# Substitutions in an antibody against an HPr domain-containing protein

Target, an HPr domain-containing protein (possibly one domain of it): MANANNAAIVEISQTANKFRSSIVLQYDNKYIDVKSILGLFTTLLTTSNYDLHVHGPDAEEAKAAMAEVFQKHGLTINSIQD

Starting antibody Fv: VH: EVQLQESGPSLVKPSQTLSLTCSVTGDPVTKRRVSWIRKFPGNKLEYMGYIDYEGDTYYHPSLKSRISITRDTSKNQYYLQLNSVTTEDTATYYCASRGLSVWGAGTTVTVSS VL: DIVLTQSPATLSVTPGDSVSLSCRASQSVGMRLHWYQQKSHESPRLLIKYATLRASGIPSRFSGSGSGTDFTLSINSVETEDFGMYFCQQSNTPLTTFGGGTKLEIK

Predicted structure:
Amino acid sequence: MANANNAAIVEISQTANKFRSSIVLQYDNKYIDVKSILGLFTTLLTTSNYDLHVHGPDAEEAKAAMAEVFQKHGLTINSIQD
Amino acid sequence: EVQLQESGPSLVKPSQTLSLTCSVTGDPVTKRRVSWIRKFPGNKLEYMGYIDYEGDTYYHPSLKSRISITRDTSKNQYYLQLNSVTTEDTATYYCASRGLSVWGAGTTVTVSS
Amino acid sequence: DIVLTQSPATLSVTPGDSVSLSCRASQSVGMRLHWYQQKSHESPRLLIKYATLRASGIPSRFSGSGSGTDFTLSINSVETEDFGMYFCQQSNTPLTTFGGGTKLEIK
């Protein structure tokens, strides 16, 4: 079986790196840079309570891309906000 | 907190140019995609166009011969100009930002002789 | 142009009822479908973004579902402040379009 968590982490990081905006995952009072593949590996993507914070000049495009890539991998976003 | 407010004339005569200003306050980012939307009598919403972060514009195809969206980033203001108006342009005009999550209060413009 | 068709045009309900509002797109918009509420003399208020995500401060009785061409806004146990117009909006193309709206009114 393919490691779906690894594939998700790579695609999420690659997608985030297309944008100039900062993209931050909040989990249990921790803030993880979504552009950092190492940061994502240290965060368990097995919960359904991901909060994303997106700030920058292309933030709306980045939010849309994040919603799509998380949905593609069956990951549930609780909120996306600035 | 971010606030948008439209300003401009409430009455414009046919064939004249409608000019509106969208003033943004409380936003530390001075370059955003800002959209203009209008609501006709009868509750129909029409997306008119936008100016994006880099200053590039997009206009509704039915308006592109008459519309101009511009900005002054030093004032955090965005402008709508609609030339050669007719009574069909009577509407409430809104500016909006942040993926249409933040809207101005709207300004009602009547086109009448 | 992507045409969004909302149905029904009017829903007459009693507070406490649960309702579903439909929005159908003429071609796929993926998850780029958003829901707004507009009360008389107010600006549109974003309720649901990206088909399923509640906007900040929106009560949990509002929920969205669907993808592609068929979308639903659900209101569980309608409250008196919920009466007004509801619009869907797609952002899949540069020419953003809105649905014609559904009026939610008291029976």

The site spans helical target residues from E60 to Q71, strand residues H55, S79 and I80, and loop residues including R20, P57, I77 and D82. Antibody residues are marked HC (heavy chain) or LC (light chain), with each chain numbered sequentially. All structures and binding effects here are computed, not measured.

Each mutant is built on and compared with the baseline, the best design so far.

## Mutant 1

Q: What does HC R32M + LC Y50H do?

A: Predicted affinity is lower. In the baseline, HC R32 grazes target H55, while LC Y50, in CDR-L2, packs against target K63, A64 and A67 and hydrogen-bonds to the A64 backbone. The mutant has no reliable pose. The smaller histidine may cover the helix less well, but either substitution could be responsible.

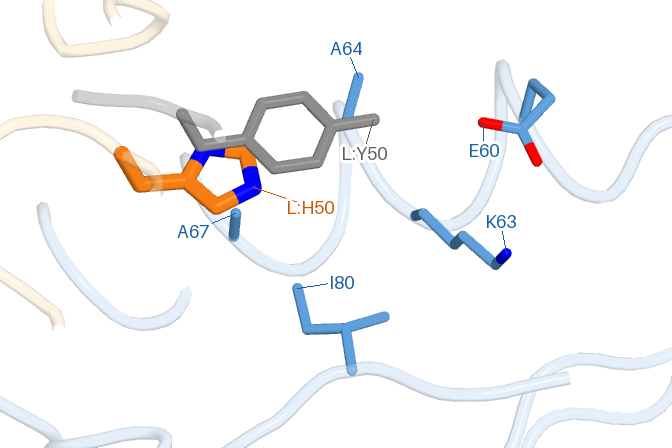
LC Y50H near target K63, A64 and A67, with the old side chain gray, the new one orange and target residues blue. In every panel, a dashed line is a polar contact in that particular model; some don't hold up in repeat predictions, and the text doesn't count them.

## Mutant 2

Q: How does HC Y53F compare?

A: It ranks about the same, so the baseline stands. This CDR-H2 tyrosine packs against target R20 and P57 and hydrogen-bonds to R20. Phenylalanine gives up that bond, keeps the packing and also touches target D58. The hydroxyl appears dispensable while the ring remains.

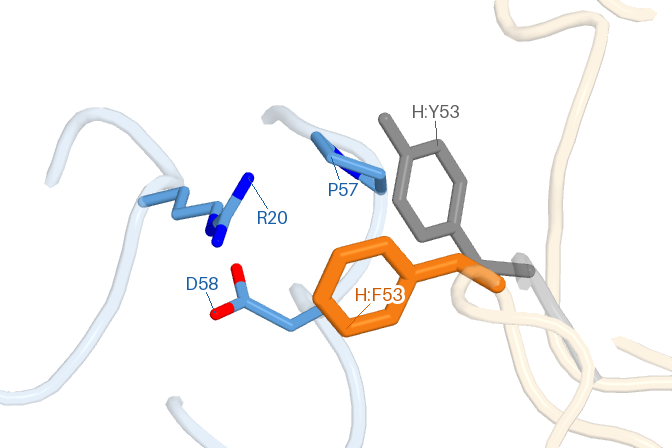
HC Y53F with target R20, P57 and D58.

## Mutant 3

Q: What follows from LC Y50R alone?

A: Computed binding goes down. The tyrosine's packing and backbone hydrogen bond give way to an uncertain pose. A flexible, charged arginine probably makes a poor cover for target A64 and A67, and target K63 may repel it.

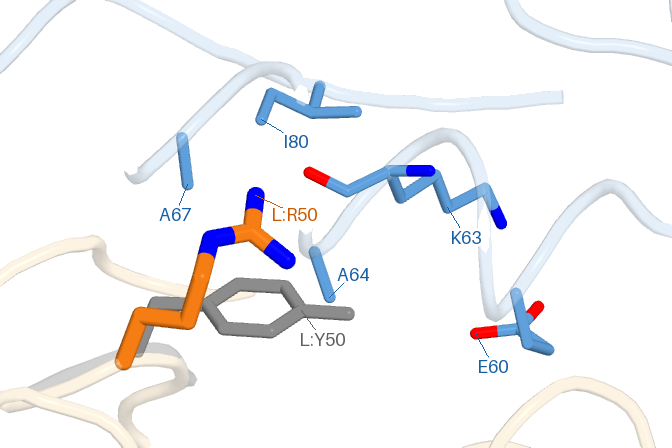
LC Y50R overlaid on the baseline pose, near target K63, A64 and A67.

## Mutant 4

Q: What is the effect of HC R33T?

A: The mutant is predicted to bind more weakly. HC R33, in CDR-H1, forms a salt bridge with target E61. Threonine is short and neutral, so it cannot replace that pairing, which plausibly explains why the complex is no longer modelled with confidence.

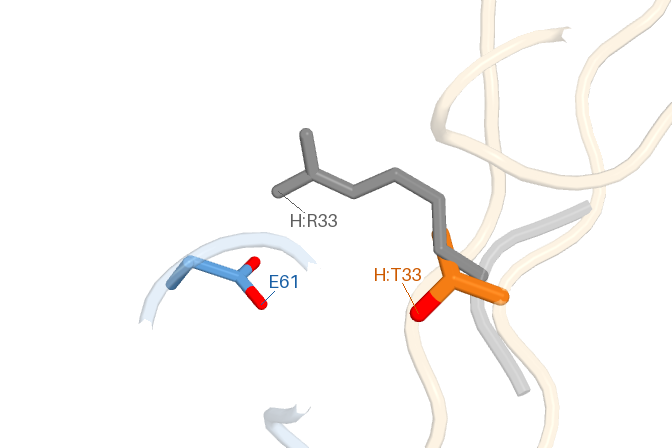
HC R33T overlaid on the baseline pose, beside target E61.

## Mutant 5

Q: How does HC R98K fare?

A: Predicted affinity is essentially unchanged, and arginine stays. In CDR-H3, HC R98 both packs against target D82 and forms a salt bridge with it; lysine keeps only the bridge. Elsewhere, HC Y53 gains packing on target D58, and LC R32 on target E68. Either positive side chain seems adequate in this baseline.

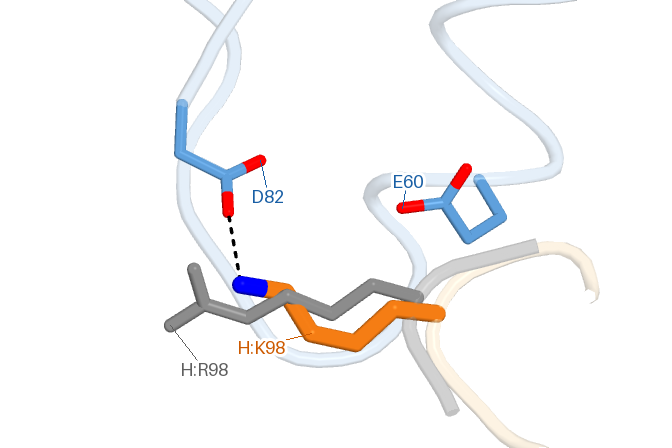
HC R98K with target E60 and D82.

## Mutant 6

Q: What happens with HC V29L + HC R32E + LC R32E?

A: This mutant ranks worse. Both original HC residues only brush target H55, whereas LC R32, in CDR-L1, forms a salt bridge with target E68. No dependable pose emerges afterward. Placing a glutamate opposite target E68 could turn attraction into repulsion, though that substitution is not tested alone.

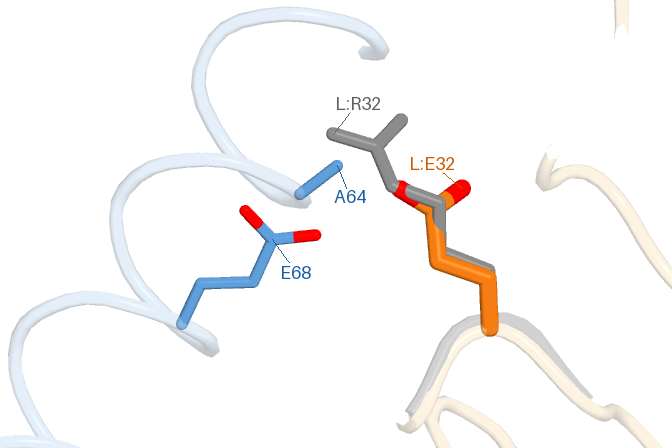
LC R32E overlaid on the baseline pose, near target A64 and E68.

## Mutant 7

Q: What does LC G30S + LC M31I + LC L95P do?

A: Computed binding goes up, and this becomes the baseline. In CDR-L1, LC G30 has no steady contact, but serine hydrogen-bonds to target E68. LC M31 packs only against target Q71, while the branched isoleucine also covers A67 and E68. LC 95, in CDR-L3, makes no lasting contact before or after. A closer fit to the helix is a plausible explanation, but the credit belongs to the set.

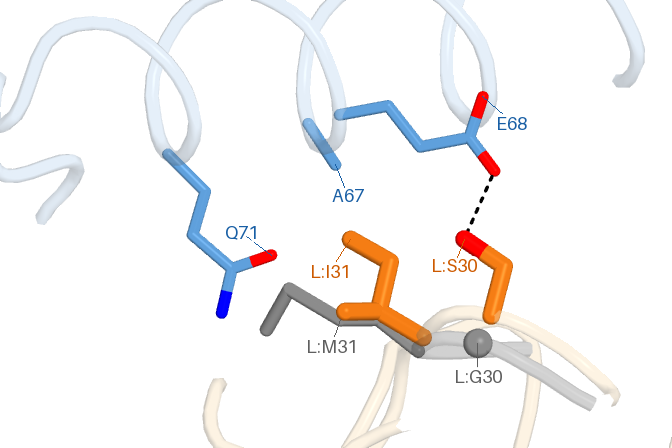
LC M31I and LC G30S with target A67, E68 and Q71.

## Mutant 8

Q: How does HC V29H + LC Y50I compare?

A: Predicted affinity is far lower. HC V29 has no steady target contact in this baseline, and LC Y50 packs against target A64 and A67. The mutant cannot be placed reliably. Isoleucine is hydrophobic but lacks tyrosine's flat face and reach, which may matter here; the histidine could also disturb CDR-H1.

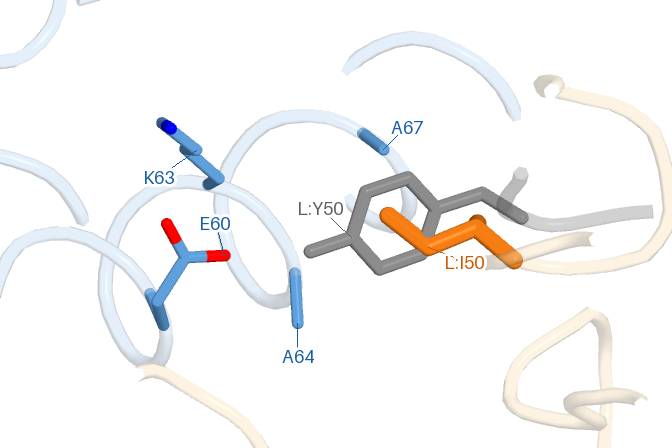
LC Y50I near target K63, A64 and A67.

## Mutant 9

Q: What follows from HC R33Q + LC I31L + LC L53Q?

A: It ranks much worse. The original residues supply the salt bridge to target E61, the packing on A67, E68 and Q71, and the packing on I77 and I80, respectively. The new pose is uncertain. Glutamine removes the charge at HC 33 and puts a polar group by the target's isoleucines at LC 53. Both could hurt, as could the altered branching at LC 31.

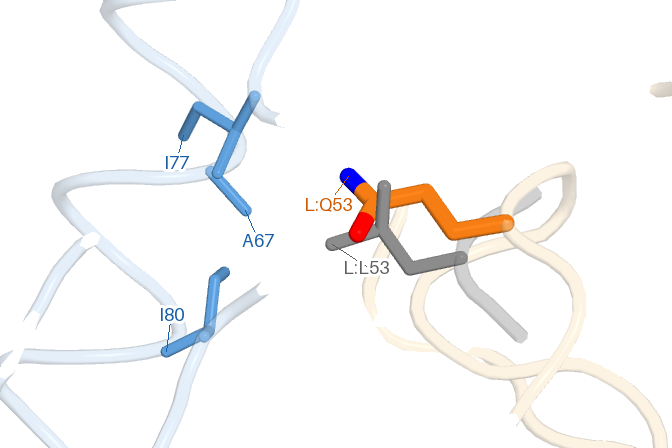
LC L53Q near target A67, I77 and I80.

## Mutant 10

Q: What is the effect of HC R98K + LC I31V + LC T52R?

A: Computed binding holds roughly level, and none of these is kept. The salt bridge from HC 98 to target D82 fades to a glancing contact. The smaller LC V31 retains target E68 and Q71 but loses A67. LC 52, previously without steady contact, now reaches target Q71. That gain may offset the losses.

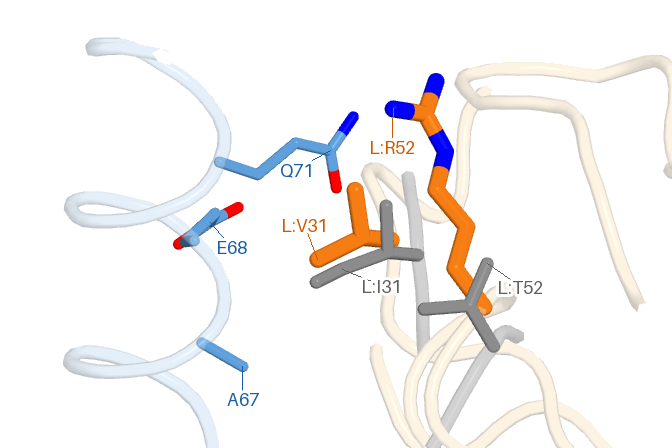
LC I31V and LC T52R with target A67, E68 and Q71.

## Mutant 11

Q: How does HC K31E + LC N92R fare?

A: It is predicted to bind more tightly and becomes the baseline. HC 31 has no steady contact as either residue. In CDR-L3, the new LC R92 just reaches target E68, which the asparagine does not, and LC R32 gains packing on E68. Extra positive charge near that glutamate may help, but these modest contacts do not establish the cause.

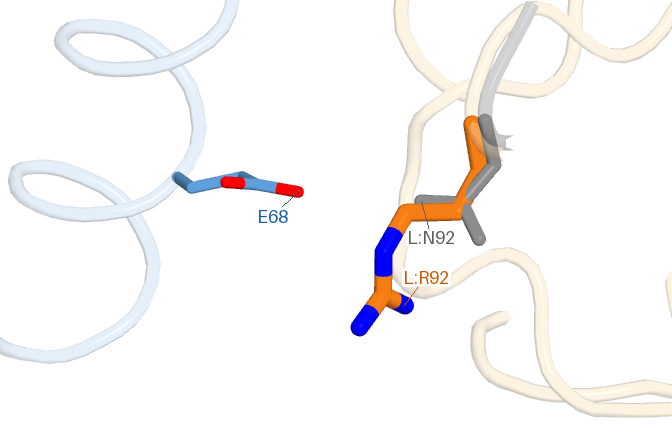
LC N92R beside target E68.

## Mutant 12

Q: What happens with LC R32H?

A: The ranking barely moves, so arginine remains. Histidine preserves the packing on target A64 and E68 and replaces the E68 salt bridge with a hydrogen bond. LC I31 loses its packing on target E68, and LC Y50 its packing on K63. A polar partner for E68 seems sufficient here, even without a full charge.

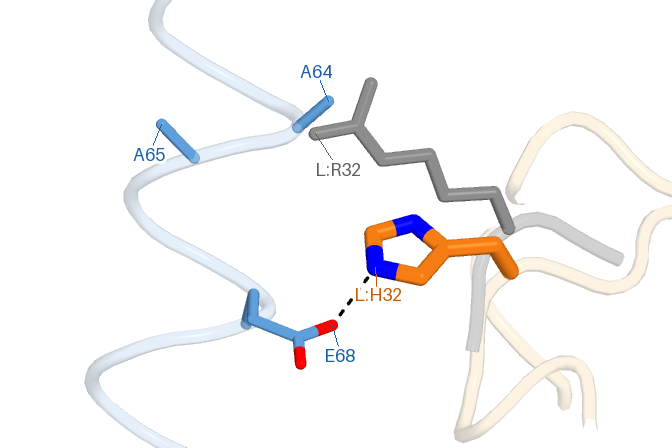
LC R32H with target A64, A65 and E68.

## Mutant 13

Q: What does LC L53I do?

A: Predicted affinity is higher, making this the baseline. The CDR-L2 leucine packs against target I77 and I80; isoleucine keeps both and adds S79. The two side chains are alike in size and hydrophobicity, so branching closer to the backbone probably fits this stretch of the target better.

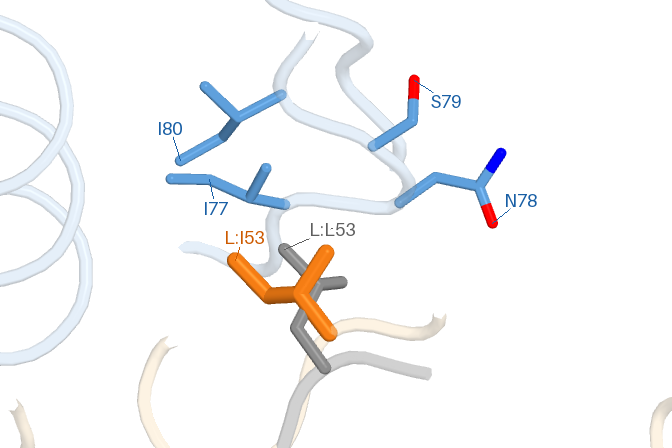
LC L53I with target I77, S79 and I80.

## Mutant 14

Q: How does LC Y50R compare on this baseline?

A: Computed binding goes down sharply. LC Y50 now packs against target I80 as well as K63, A64 and A67, and hydrogen-bonds to the A64 backbone. Arginine again yields no trustworthy pose. As in mutant 3, a charged chain appears unsuited to this largely nonpolar patch.

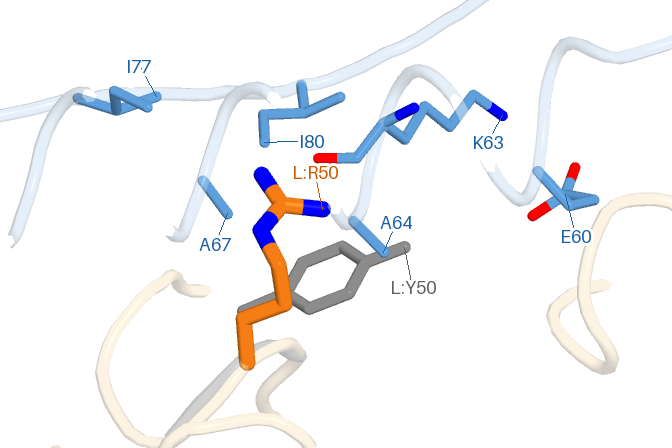
LC Y50R overlaid on the baseline pose, near target K63, A64, A67 and I80.

## Mutant 15

Q: What follows from LC R32Y + LC Y50W + LC I53V?

A: The mutant is predicted to bind much more weakly. These positions provide the salt bridge to target E68 and packing from the helix across to I77, S79 and I80. With the pose unresolved, lost charge, tryptophan's bulk and valine's shorter reach are all possible causes. Keeping LC 50 aromatic is not enough in this combination.

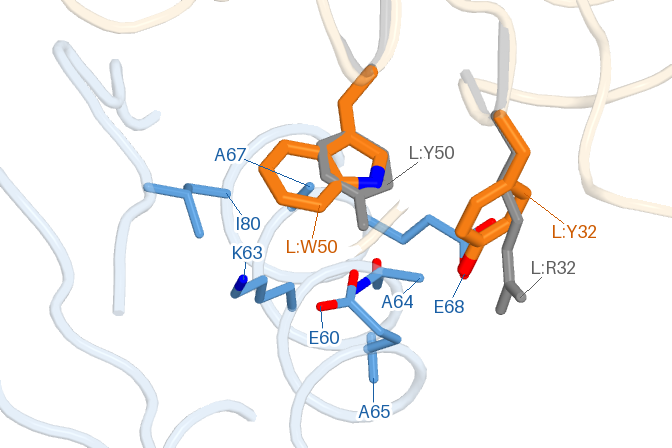
LC Y50W and LC R32Y overlaid on the baseline pose, near target K63, A64, A67 and E68.

## Mutant 16

Q: What is the effect of HC P28S + HC V34W?

A: It ranks better, and both substitutions are carried forward. Neither CDR-H1 position touches the target steadily before or after, so direct contacts do not explain the gain. Removing a proline and adding a large ring might reshape the loop that holds HC R32 and HC R33.

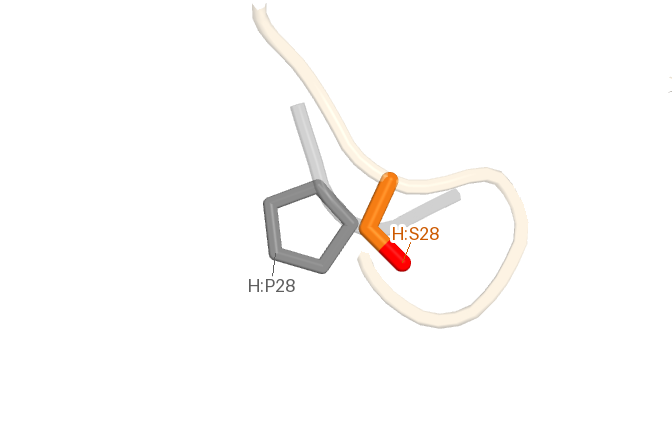
HC P28S, with no target residue close enough to draw.

## Mutant 17

Q: How does HC R98K fare on this baseline?

A: Predicted affinity is lower. HC R98 now only skims target E60 and D82, and lysine makes no steady contact. Arginine's longer reach may matter in this setting, though such faint contacts are a thin explanation. A substitution that is neutral in mutant 5 need not stay neutral as its surroundings change.

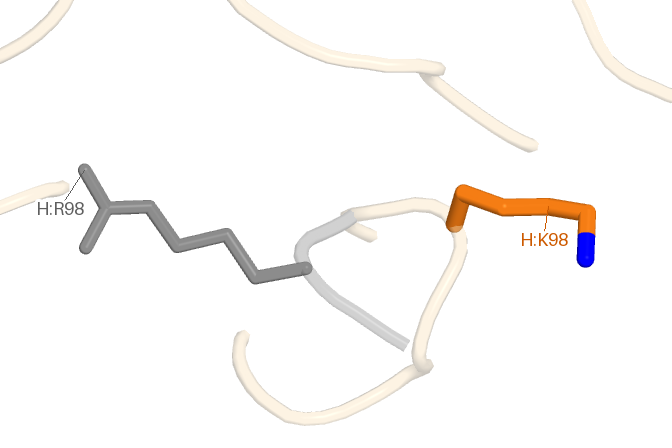
HC R98K with the baseline antibody overlaid on the mutant's pose, and no target residue close enough to draw.

## Mutant 18

Q: What happens with HC E31S + LC R54L?

A: It ranks far worse. The light touch of HC E31 on target H55 disappears, while LC 54 grazes target N78 as either residue. Elsewhere, HC E54 loses its salt bridge with target R20. That indirect loss may contribute, but it cannot be assigned to either substitution.

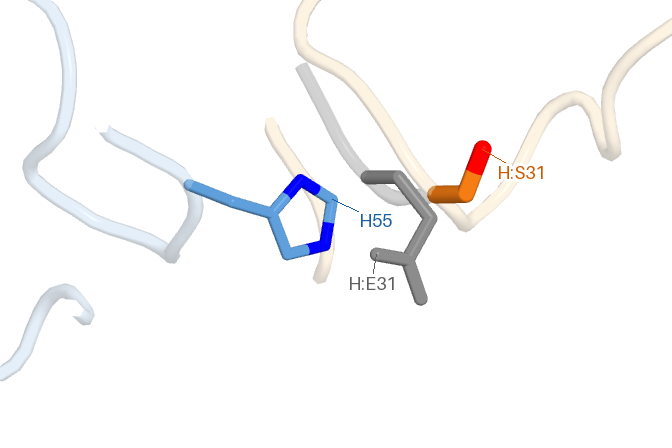
HC E31S near target H55.

## What this target wants from a binder

The best design overall is mutant 16: VH: EVQLQESGPSLVKPSQTLSLTCSVTGDSVTERRWSWIRKFPGNKLEYMGYIDYEGDTYYHPSLKSRISITRDTSKNQYYLQLNSVTTEDTATYYCASRGLSVWGAGTTVTVSS VL: DIVLTQSPATLSVTPGDSVSLSCRASQSVSIRLHWYQQKSHESPRLLIKYATIRASGIPSRFSGSGSGTDFTLSINSVETEDFGMYFCQQSRTPPTTFGGGTKLEIK

It carries HC P28S + K31E + V34W and LC G30S + M31I + L53I + N92R + L95P. It ranks far better than the starting antibody, and its interface is predicted with confidence.

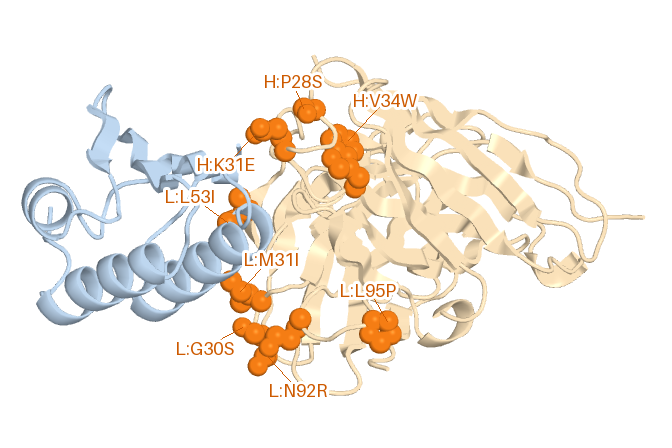
The whole final complex, with the target pale blue, the antibody pale orange and side chains that differ from the start as orange spheres.

The predictions favor a closely fitted, largely nonpolar center. LC Y50 covers target K63, A64, A67 and I80, and a branched LC I53 lies against I77, S79 and I80. LC I31 packs along target A67, E68 and Q71, while framework LC K49 hydrogen-bonds to the I80 backbone.

Around that center, they favor complementary charges and hydrogen bonds. HC R33 pairs with target E61, HC E54 with R20, and HC R32 with D82 while also hydrogen-bonding to H55. The HC G99 backbone bonds to target E60. Target E68 accepts a hydrogen bond from LC S30 and a salt bridge from LC R32, where histidine does about as well. At HC 53, by target P57, either tyrosine or phenylalanine appears to serve.

The predictions argue most directly against arginine at LC 50, threonine at HC 33 and, in the final design, lysine at HC 98. Every mutant that replaces LC Y50 or HC R33 ranks worse. Evidence from combinations also cautions against an acid at LC 32, a polar residue at LC 53, and changing HC E31 and LC R54 together.